# Minibinder substitutions against Burkholderia tail completion protein R (GpR)

Target sequence: MNKPASLRAAILAAVPALVATPDAMLMSISAGAVVSTGARSASFDYEYDCEVNLWATAADIDNVTIALLEWIRLNEPAIVANPDLWRTGFTFYANLLADDRVNLDIKLKLSESVMVSVGADGKRVIQYVIDADSPWLP

Starting binder: SRKEEYKEFRKELAEFVKKLLKEYAKEKDDNNIDVYLENGDLKVKGDFSNDIYKAAHKLKYILDILMMAMYKKLKKGVKEAKKIIKEEYKKL

Backbone model:
């Protein structure tokens, strides 16, 4: 499961103040499923909700939203490309507090494809399936 | 509605990807596959090789990327989108 770490890195890049306050961000996985596709190998999908709770300022909300949309465009494009996910794939809940403080809870519907094969040396090889090269981004 | 136009465009691209995946599966002698849409998500189930599994993942990603790139050209973009998908399919 690699996407949670990648997502954490993108949020930290967008809100550098979170680096200095590690307790200001909590990432958790919920509603997780291991989905067998019936491939002859032990290959499977992770399907899950990635939840992020973070403390920020009101100005950080827009910066986090933009960073997440940029991450989604490359790493989980179905959230914006599948109309059935427009209202459910990227959701949030926010507590707006005094002095411009915000507690932000974000939920992303993510999936990861895990390919299991046997290498030339006879050992099991576990690979997260890499997205296609050269994305056709405008 | 605009949402309905997106669903129609995505469905047409997904049916084309489904056709290509079934052709690829025949090429690989993987005849026990089922390709279907579930909540706008293209799914593959059955008894198949990792080649089909990887192809399915890559073509689904390309479909989603093209949805974002061609959003403003929905009605006139289907033929162009299918051409790009076919070109990526040939790289498999």
């Amino acid at each position: 499961m690699n996407k949670p770490a990648s997502l954490r890195a993108a949020i930290l890049a967008a809100v550098p103040a979170l680096v200095a306050t590690p307790d200001a961000m909590l990432m958790s996985i919920s509603a997780g499923a291991v989905v067998s596709t019936g491939a002859r190998s032990a290959s499977f999908d992770y399907e899950y909700d990635c939840e992020v709770n973070l403390w920020a300022t009101a100005a950080d909300i827009d910066n986090v939203t933009i960073a997440l949309l940029e991450w989604i465009r490359l790493n989980e494009p179905a959230i914006v490309a599948n109309p059935d996910l427009w209202r459910t794939g990227f959701t949030f809940y926010a507590n707006l507090l005094a002095d411009d403080r915000v507690n932000l809870d974000i939920k992303l519907k993510l999936s990861e494809s895990v390919m299991v094969s046997v290498g030339a040396d006879g050992k099991r090889v576990i690979q997260y399936v890499i997205d296609a090269d050269s994305p056709w981004l405008p | 509605s605009r949402k309905e136009e997106y669903k129609e465009f995505r469905k047409e691209l997904a049916e084309f990807v489904k056709k290509l995946l079934k052709e690829y599966a025949k090429e690989k002698d993987d005849n026990n596959i089922d390709v279907y849409l579930e909540n706008g998500d293209l799914k593959v189930k059955g008894d198949f090789s990792n080649d089909i599994y990887k192809a399915a993942h890559k073509l689904k990603y390309i479909l989603d990327i093209l949805m974002m790139a061609m959003y403003k050209k929905l009605k006139k973009g289907v033929k162009e989108a299918k051409k790009i998908i076919k070109e990526e399919y040939k790289k498999l």

All structures and binding effects described here are computed predictions, not experimental observations.

## D64I

The binder's Asp64, on helix 2, rests against the target's Pro77, Ala78 and Ala81. Would D64I disrupt binding?

Yes, predicted binding falls sharply. Isoleucine keeps only the first two contacts, and the binder's Arg10 loses its hydrogen bond to the target's Ala81 backbone. The branched side chain may fit poorly here.

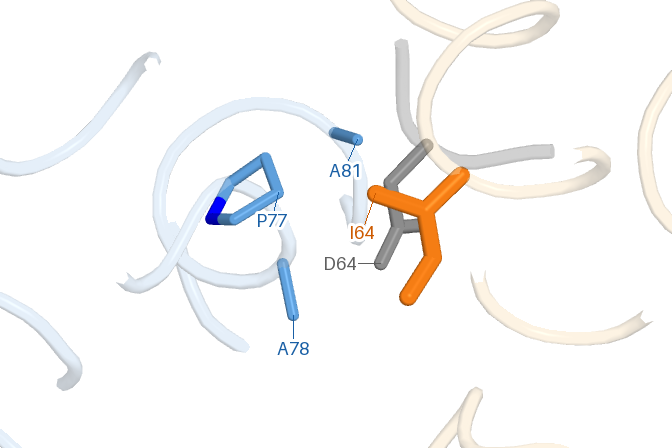
D64I beside target Pro77, Ala78 and Ala81, with the old side chain gray, the new one orange and target residues blue. Dashes in these pictures mark polar contacts in a single prediction; the discussion ignores those that don't recur across predictions.

## S49E

The binder's loop residue Ser49 grazes the target's Arg40. After S49E, does binding go down?

Yes, it is predicted to. Glutamate forms a salt bridge with Arg40, but the binder's His57 and Tyr61 lose contact with the target's Asp131, which may outweigh the gain.

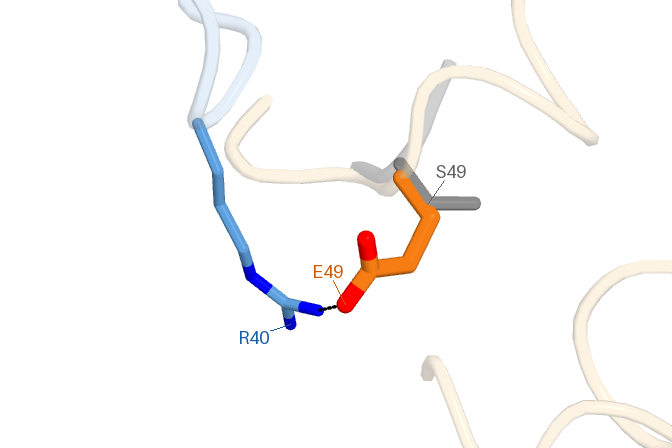
S49E beside target Arg40.

## F48E/I84Y

The binder's Phe48 lies against the target's Thr37 and Ala39, and its Ile84, on helix 3, meets the target's Trp136. How would F48E/I84Y change engagement?

It weakens modelled engagement. Glu48 loses Thr37, and Tyr84 only brushes Trp136. Reduced nonpolar packing at either site could be responsible.

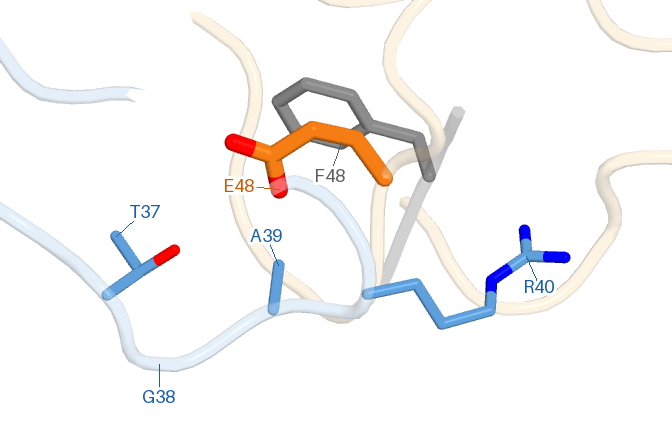
F48E beside target residues Thr37 to Arg40.

## Y53Q

The binder's Tyr53, on helix 2, covers the target's Ser43, Ser113, Val114, Met115 and Val129 and hydrogen-bonds to Asp45 and the backbone. Is Y53Q deleterious?

Yes, according to the prediction. Glutamine hydrogen-bonds to Ser113 and the Val114 backbone, but apparently cannot replace the ring's broad packing.

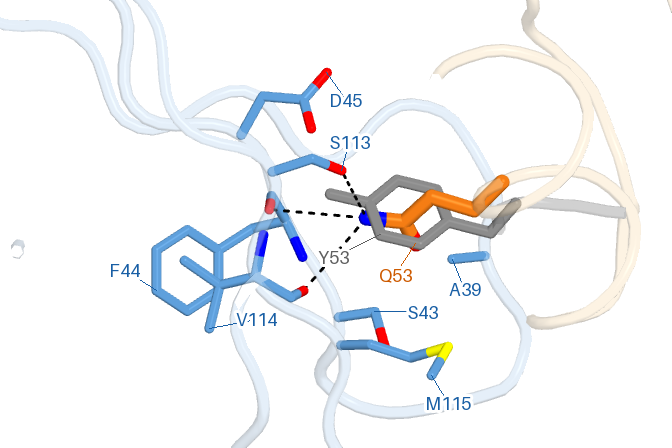
Y53Q among target Ser43, Asp45, Ser113, Val114 and Met115.

## N50Y/I65M

The binder's Asn50 hydrogen-bonds to the target's Ser41, Ser43 and Val116 backbone, while its Ile65 touches the target's Pro77, Trp136 and Leu137. Can N50Y/I65M be considered beneficial?

No, it makes little predicted difference, and the starting design remains the current lead. Tyr50 lies against the target's Ser41, Met115 and Ser117, perhaps offsetting the lost hydrogen bonds. Met65 keeps Pro77 and Trp136.

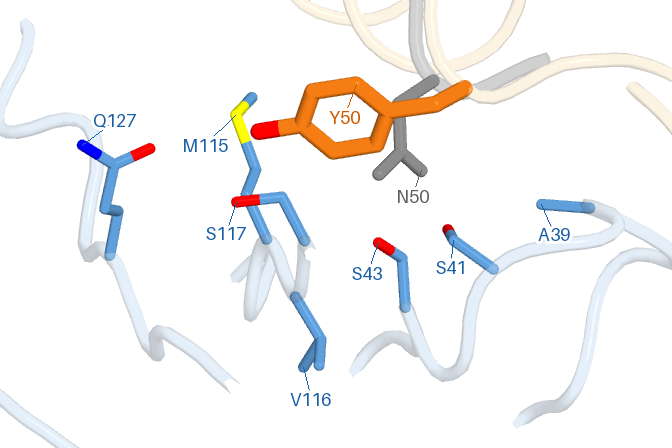
N50Y near target Ser41, Ser43, Met115 and Ser117.

## I62V/M67E

On helix 2, the binder's Ile62 and Met67 touch the target's Ala132 and Ala81, respectively. Would I62V/M67E disrupt binding?

Yes, predicted binding suffers. Val62 contacts the target's Trp136 instead, and Glu67 stays against Ala81. Shortening one side chain or placing a charge against alanine could explain the loss.

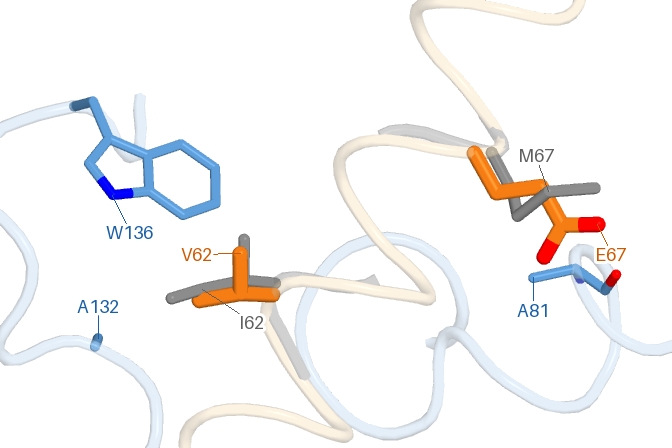
I62V/M67E with target Ala81, Ala132 and Trp136.

## K3R/Y53F

The binder's Lys3, on helix 1, touches the target's Pro83 and Trp86, and its Tyr53 both packs and hydrogen-bonds around the target's Val114. After K3R/Y53F, does binding go down?

No, predicted binding goes up, and this design becomes the current lead. Arg3 adds a hydrogen bond to the Pro83 backbone and a salt bridge with the target's Asp84. Phe53 keeps the ring's packing, suggesting that the hydroxyl is dispensable. Either substitution could account for the gain.

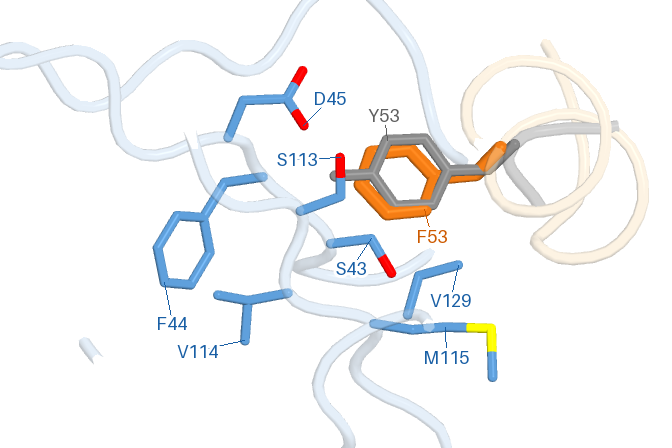
Y53F among target Ser43, Phe44, Asp45, Val114, Met115 and Val129.

## R3N

The binder's Arg3 now contacts the target's Pro83, Asp84 and Trp86. How would R3N change engagement?

Modelled engagement is about the same, so Arg3 stays. Asparagine merely skims Trp86, which suggests that arginine's contacts add little and that Phe53 may explain the previous gain.

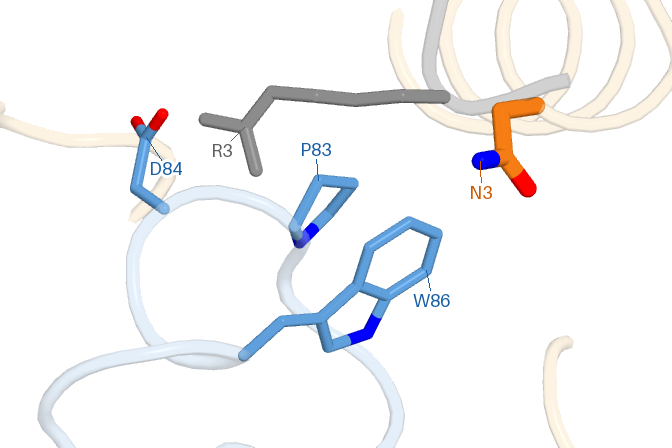
R3N near target Pro83, Asp84 and Trp86.

## R3I/S49V

The binder's Arg3 reaches the target's Pro83, Asp84 and Trp86, while its Ser49 grazes the target's Arg40. Is R3I/S49V deleterious?

Yes, the predicted loss is large. Ile3 hardly reaches Trp86, and Val49 still only grazes Arg40. Asn3 shed the same contacts harmlessly, so the contacts leave this unexplained. Valine may suit the loop poorly, or isoleucine the helix.

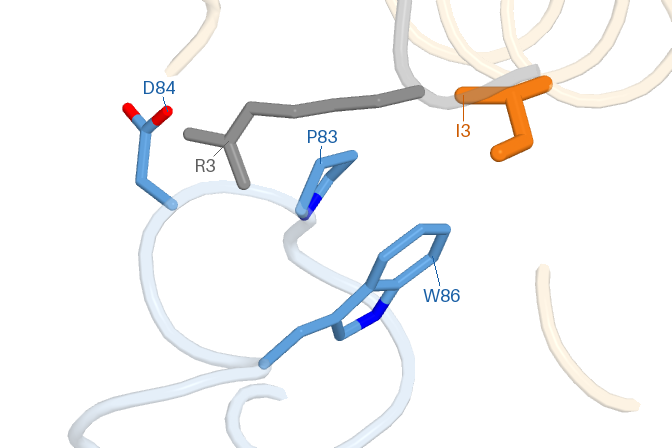
R3I near target Pro83, Asp84 and Trp86.

## D64N

The binder's Asp64 still rests on the target's Pro77, Ala78 and Ala81. Can D64N be considered beneficial?

No, it is predicted to be inconsequential and is not kept. Asparagine preserves all three contacts. Alongside D64I, this suggests that shape or polarity matters more here than charge.

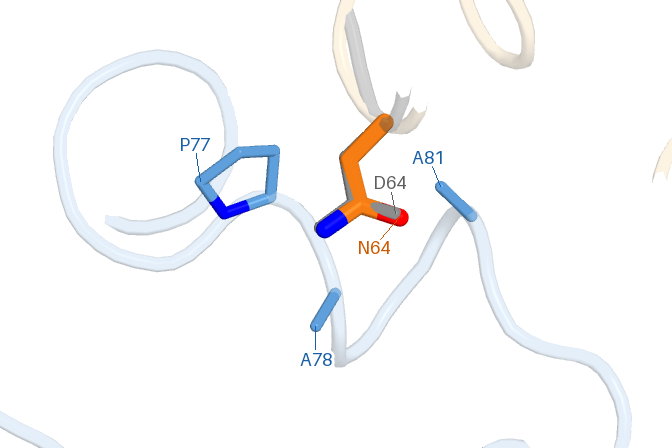
D64N beside target Pro77, Ala78 and Ala81.

## K58F/Y61W

The binder's Lys58 hydrogen-bonds to the target's Ile130 backbone. Its Tyr61 bonds to the target's Leu74 backbone and touches Pro77, Asp131 and Ala132. Would K58F/Y61W disrupt binding?

No, predicted binding looks undisturbed, and the current lead stands. Both new rings contact Ala132, and Trp61 hydrogen-bonds to its backbone, possibly compensating for the lost bonds.

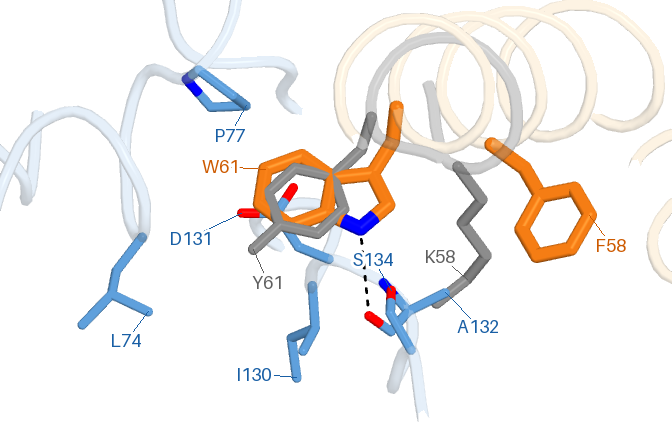
K58F/Y61W with target Leu74, Pro77, Ile130, Asp131 and Ala132.

## K7W/R10E

On helix 1, the binder's Lys7 forms a salt bridge with the target's Asp84, and its Arg10 contacts the target's Ala81 backbone and Asn82. After K7W/R10E, does binding go down?

Yes, steeply in the prediction. Trp7 only brushes Asp84, and Glu10 makes no lasting contact. Removing two positive charges and adding a negative one near an aspartate is a plausible cause.

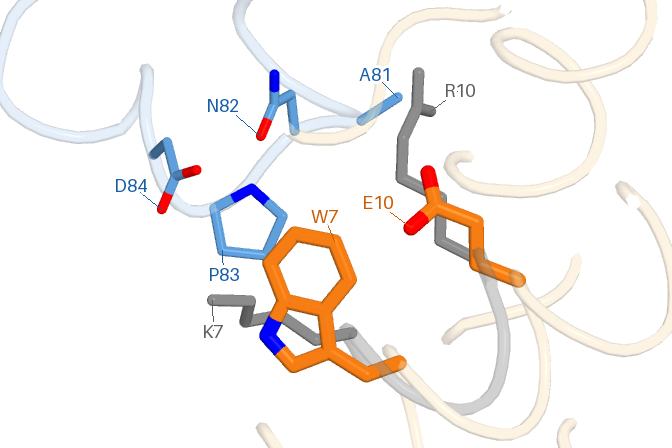
K7W/R10E near target residues Ala81 to Asp84.

## N39H/K58Q

The binder's Asn39 backbone hydrogen-bonds to the target's Asn82, and its Lys58 to the target's Ile130 backbone. How would N39H/K58Q change engagement?

Modelled engagement barely changes, and neither substitution is kept. Both bonds survive, probably because the first uses the binder's backbone and glutamine can donate the second.

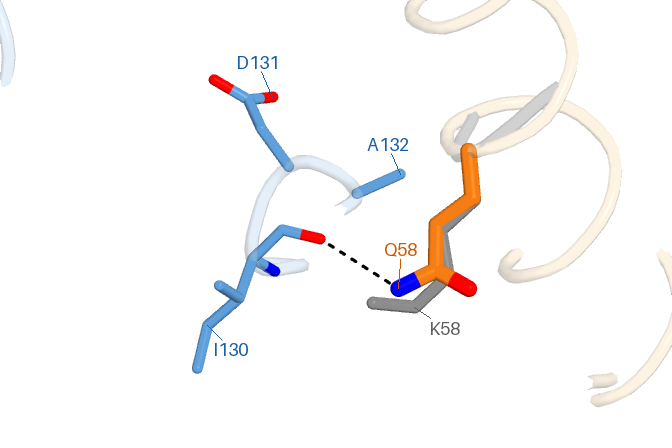
K58Q beside target Ile130, Asp131 and Ala132.

## M68I

The binder's Met68, on helix 2, nestles among the target's Arg73, Pro77, Val80 and Leu137. Is M68I deleterious?

No, it is predicted to be advantageous, and this design becomes the current lead. Isoleucine touches the same residues, so the contacts alone do not explain the gain. A less flexible side chain may settle better into this largely nonpolar patch.

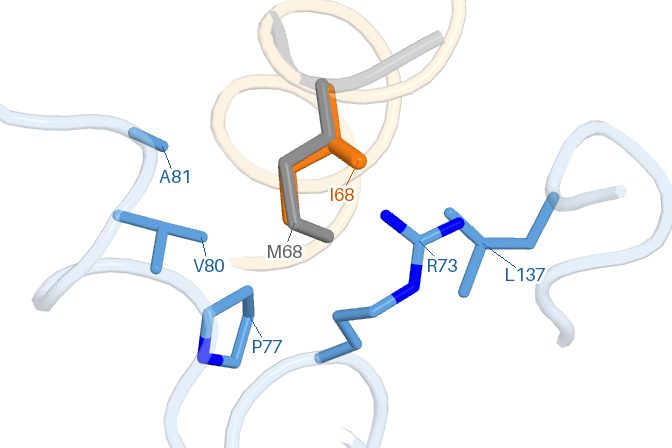
M68I among target Arg73, Pro77, Val80 and Leu137.

## D30E

The binder's loop residue Asp30 forms a salt bridge with the target's Arg40. Can D30E be considered beneficial?

No, it is predicted to be detrimental. Glutamate keeps the charge but makes no stable contact in this design. Its extra length may make the pairing less reliable.

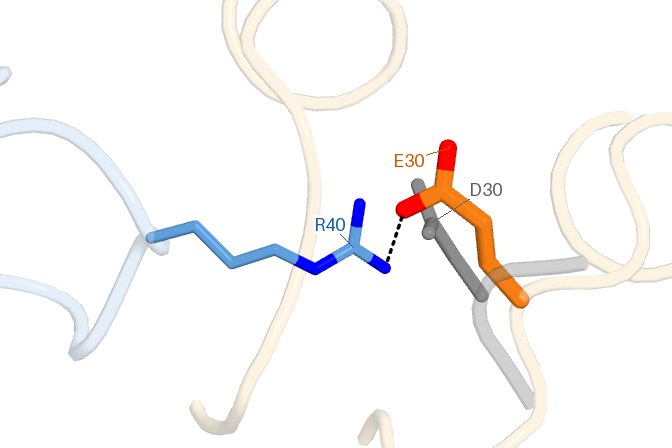
D30E near target Arg40.

## K43R/M70I

The binder's Lys43, on strand 2, pairs with the target's Glu47, while its Met70 has no persistent target contact. Would K43R/M70I disrupt binding?

Yes, predicted binding declines. Arg43 keeps the salt bridge and Ile70 stays off the target, so the contacts offer no explanation.

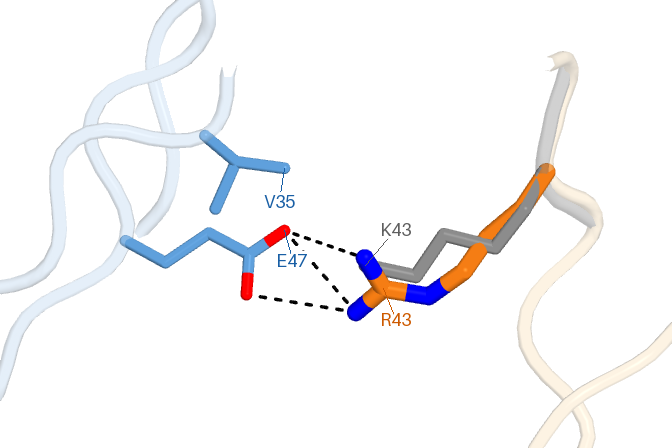
K43R near target Val35 and Glu47.

## D30E/F53G

The binder's Asp30 pairs with the target's Arg40, and its Phe53 covers a patch including the target's Ser43, Phe44, Met115 and Val129. After D30E/F53G, does binding go down?

Yes, predicted binding drops heavily. Glu30 does reach Arg40 this time, but Gly53 scarcely touches Met115. Since D30E alone cost less, losing the ring probably adds much of the damage, and glycine may also loosen the helix.

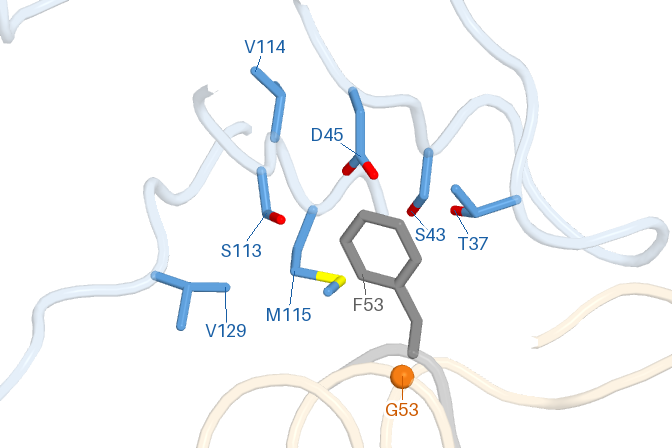
F53G among target Ser43, Ser113, Val114, Met115 and Val129.

## K72M

The binder's Lys72, on helix 2, makes no sustained target contact. How would K72M change engagement?

It weakens modelled engagement. Methionine makes no such contact either, so any effect is presumably indirect, perhaps through the binder's fold or charge.

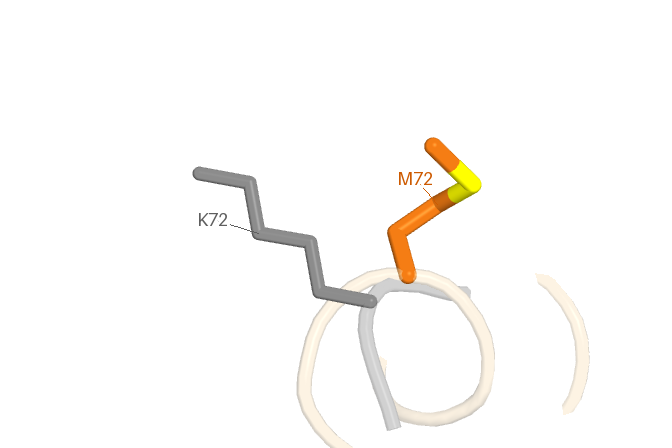
K72M, with no target residue close enough to draw.

## K43R

The binder's Lys43 forms a salt bridge with the target's Glu47. Is K43R alone deleterious?

No, it is predicted to be neutral, and lysine stays. Arginine keeps the bridge, which points to M70I as the likely cause of the earlier pair's loss.

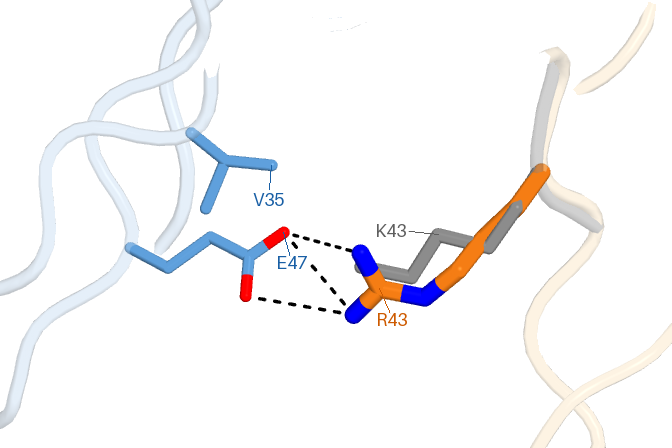
K43R near target Val35 and Glu47.

## What the predictions favor

The best design carries K3R/Y53F/M68I. Its interface is modelled with confidence, and its predicted binding is far better than the starting design's.

Final binder: SRREEYKEFRKELAEFVKKLLKEYAKEKDDNNIDVYLENGDLKVKGDFSNDIFKAAHKLKYILDILMIAMYKKLKKGVKEAKKIIKEEYKKL

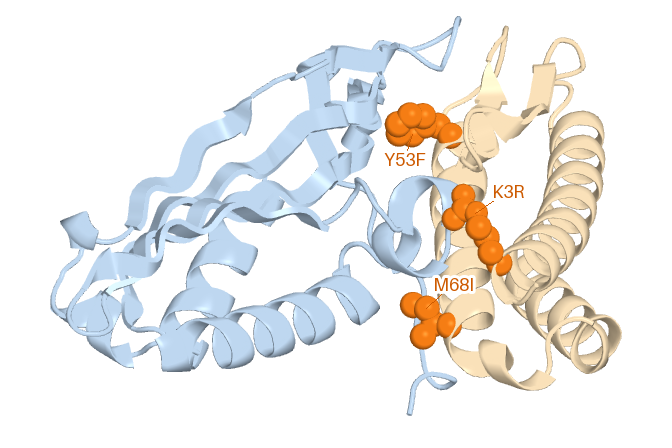
The final complex, with the target pale blue, the binder pale orange and side chains that differ from the start as orange spheres.

Helix 2 carries much of the interface. The predictions favor an aromatic ring at binder position 53, over the target's Val114, Met115 and Val129, and isoleucine at 68, against the target's Pro77, Val80 and Leu137. Binder position 64 suits a small polar residue, aspartate or asparagine. Positions 50, 58, 61 and 65 appear more accommodating, though they were changed only in pairs.

Around this core, the predictions favor keeping the binder's Lys7 and Arg10 near the target's Ala81 to Asp84, aspartate at 30 facing the target's Arg40, and lysine or arginine at 43 facing the target's Glu47. They also support retaining the binder's Ser49 and its nonpolar Phe48, Ile62, Met67 and Ile84, although only Ser49 was tested alone.

The changes to avoid are removing the ring at binder position 53, putting isoleucine at 64 and stripping positive charge from 7 and 10 together. An added salt bridge does not guarantee better predicted binding, and even binder residues off the interface, such as Met70 and Lys72, seem best left in place.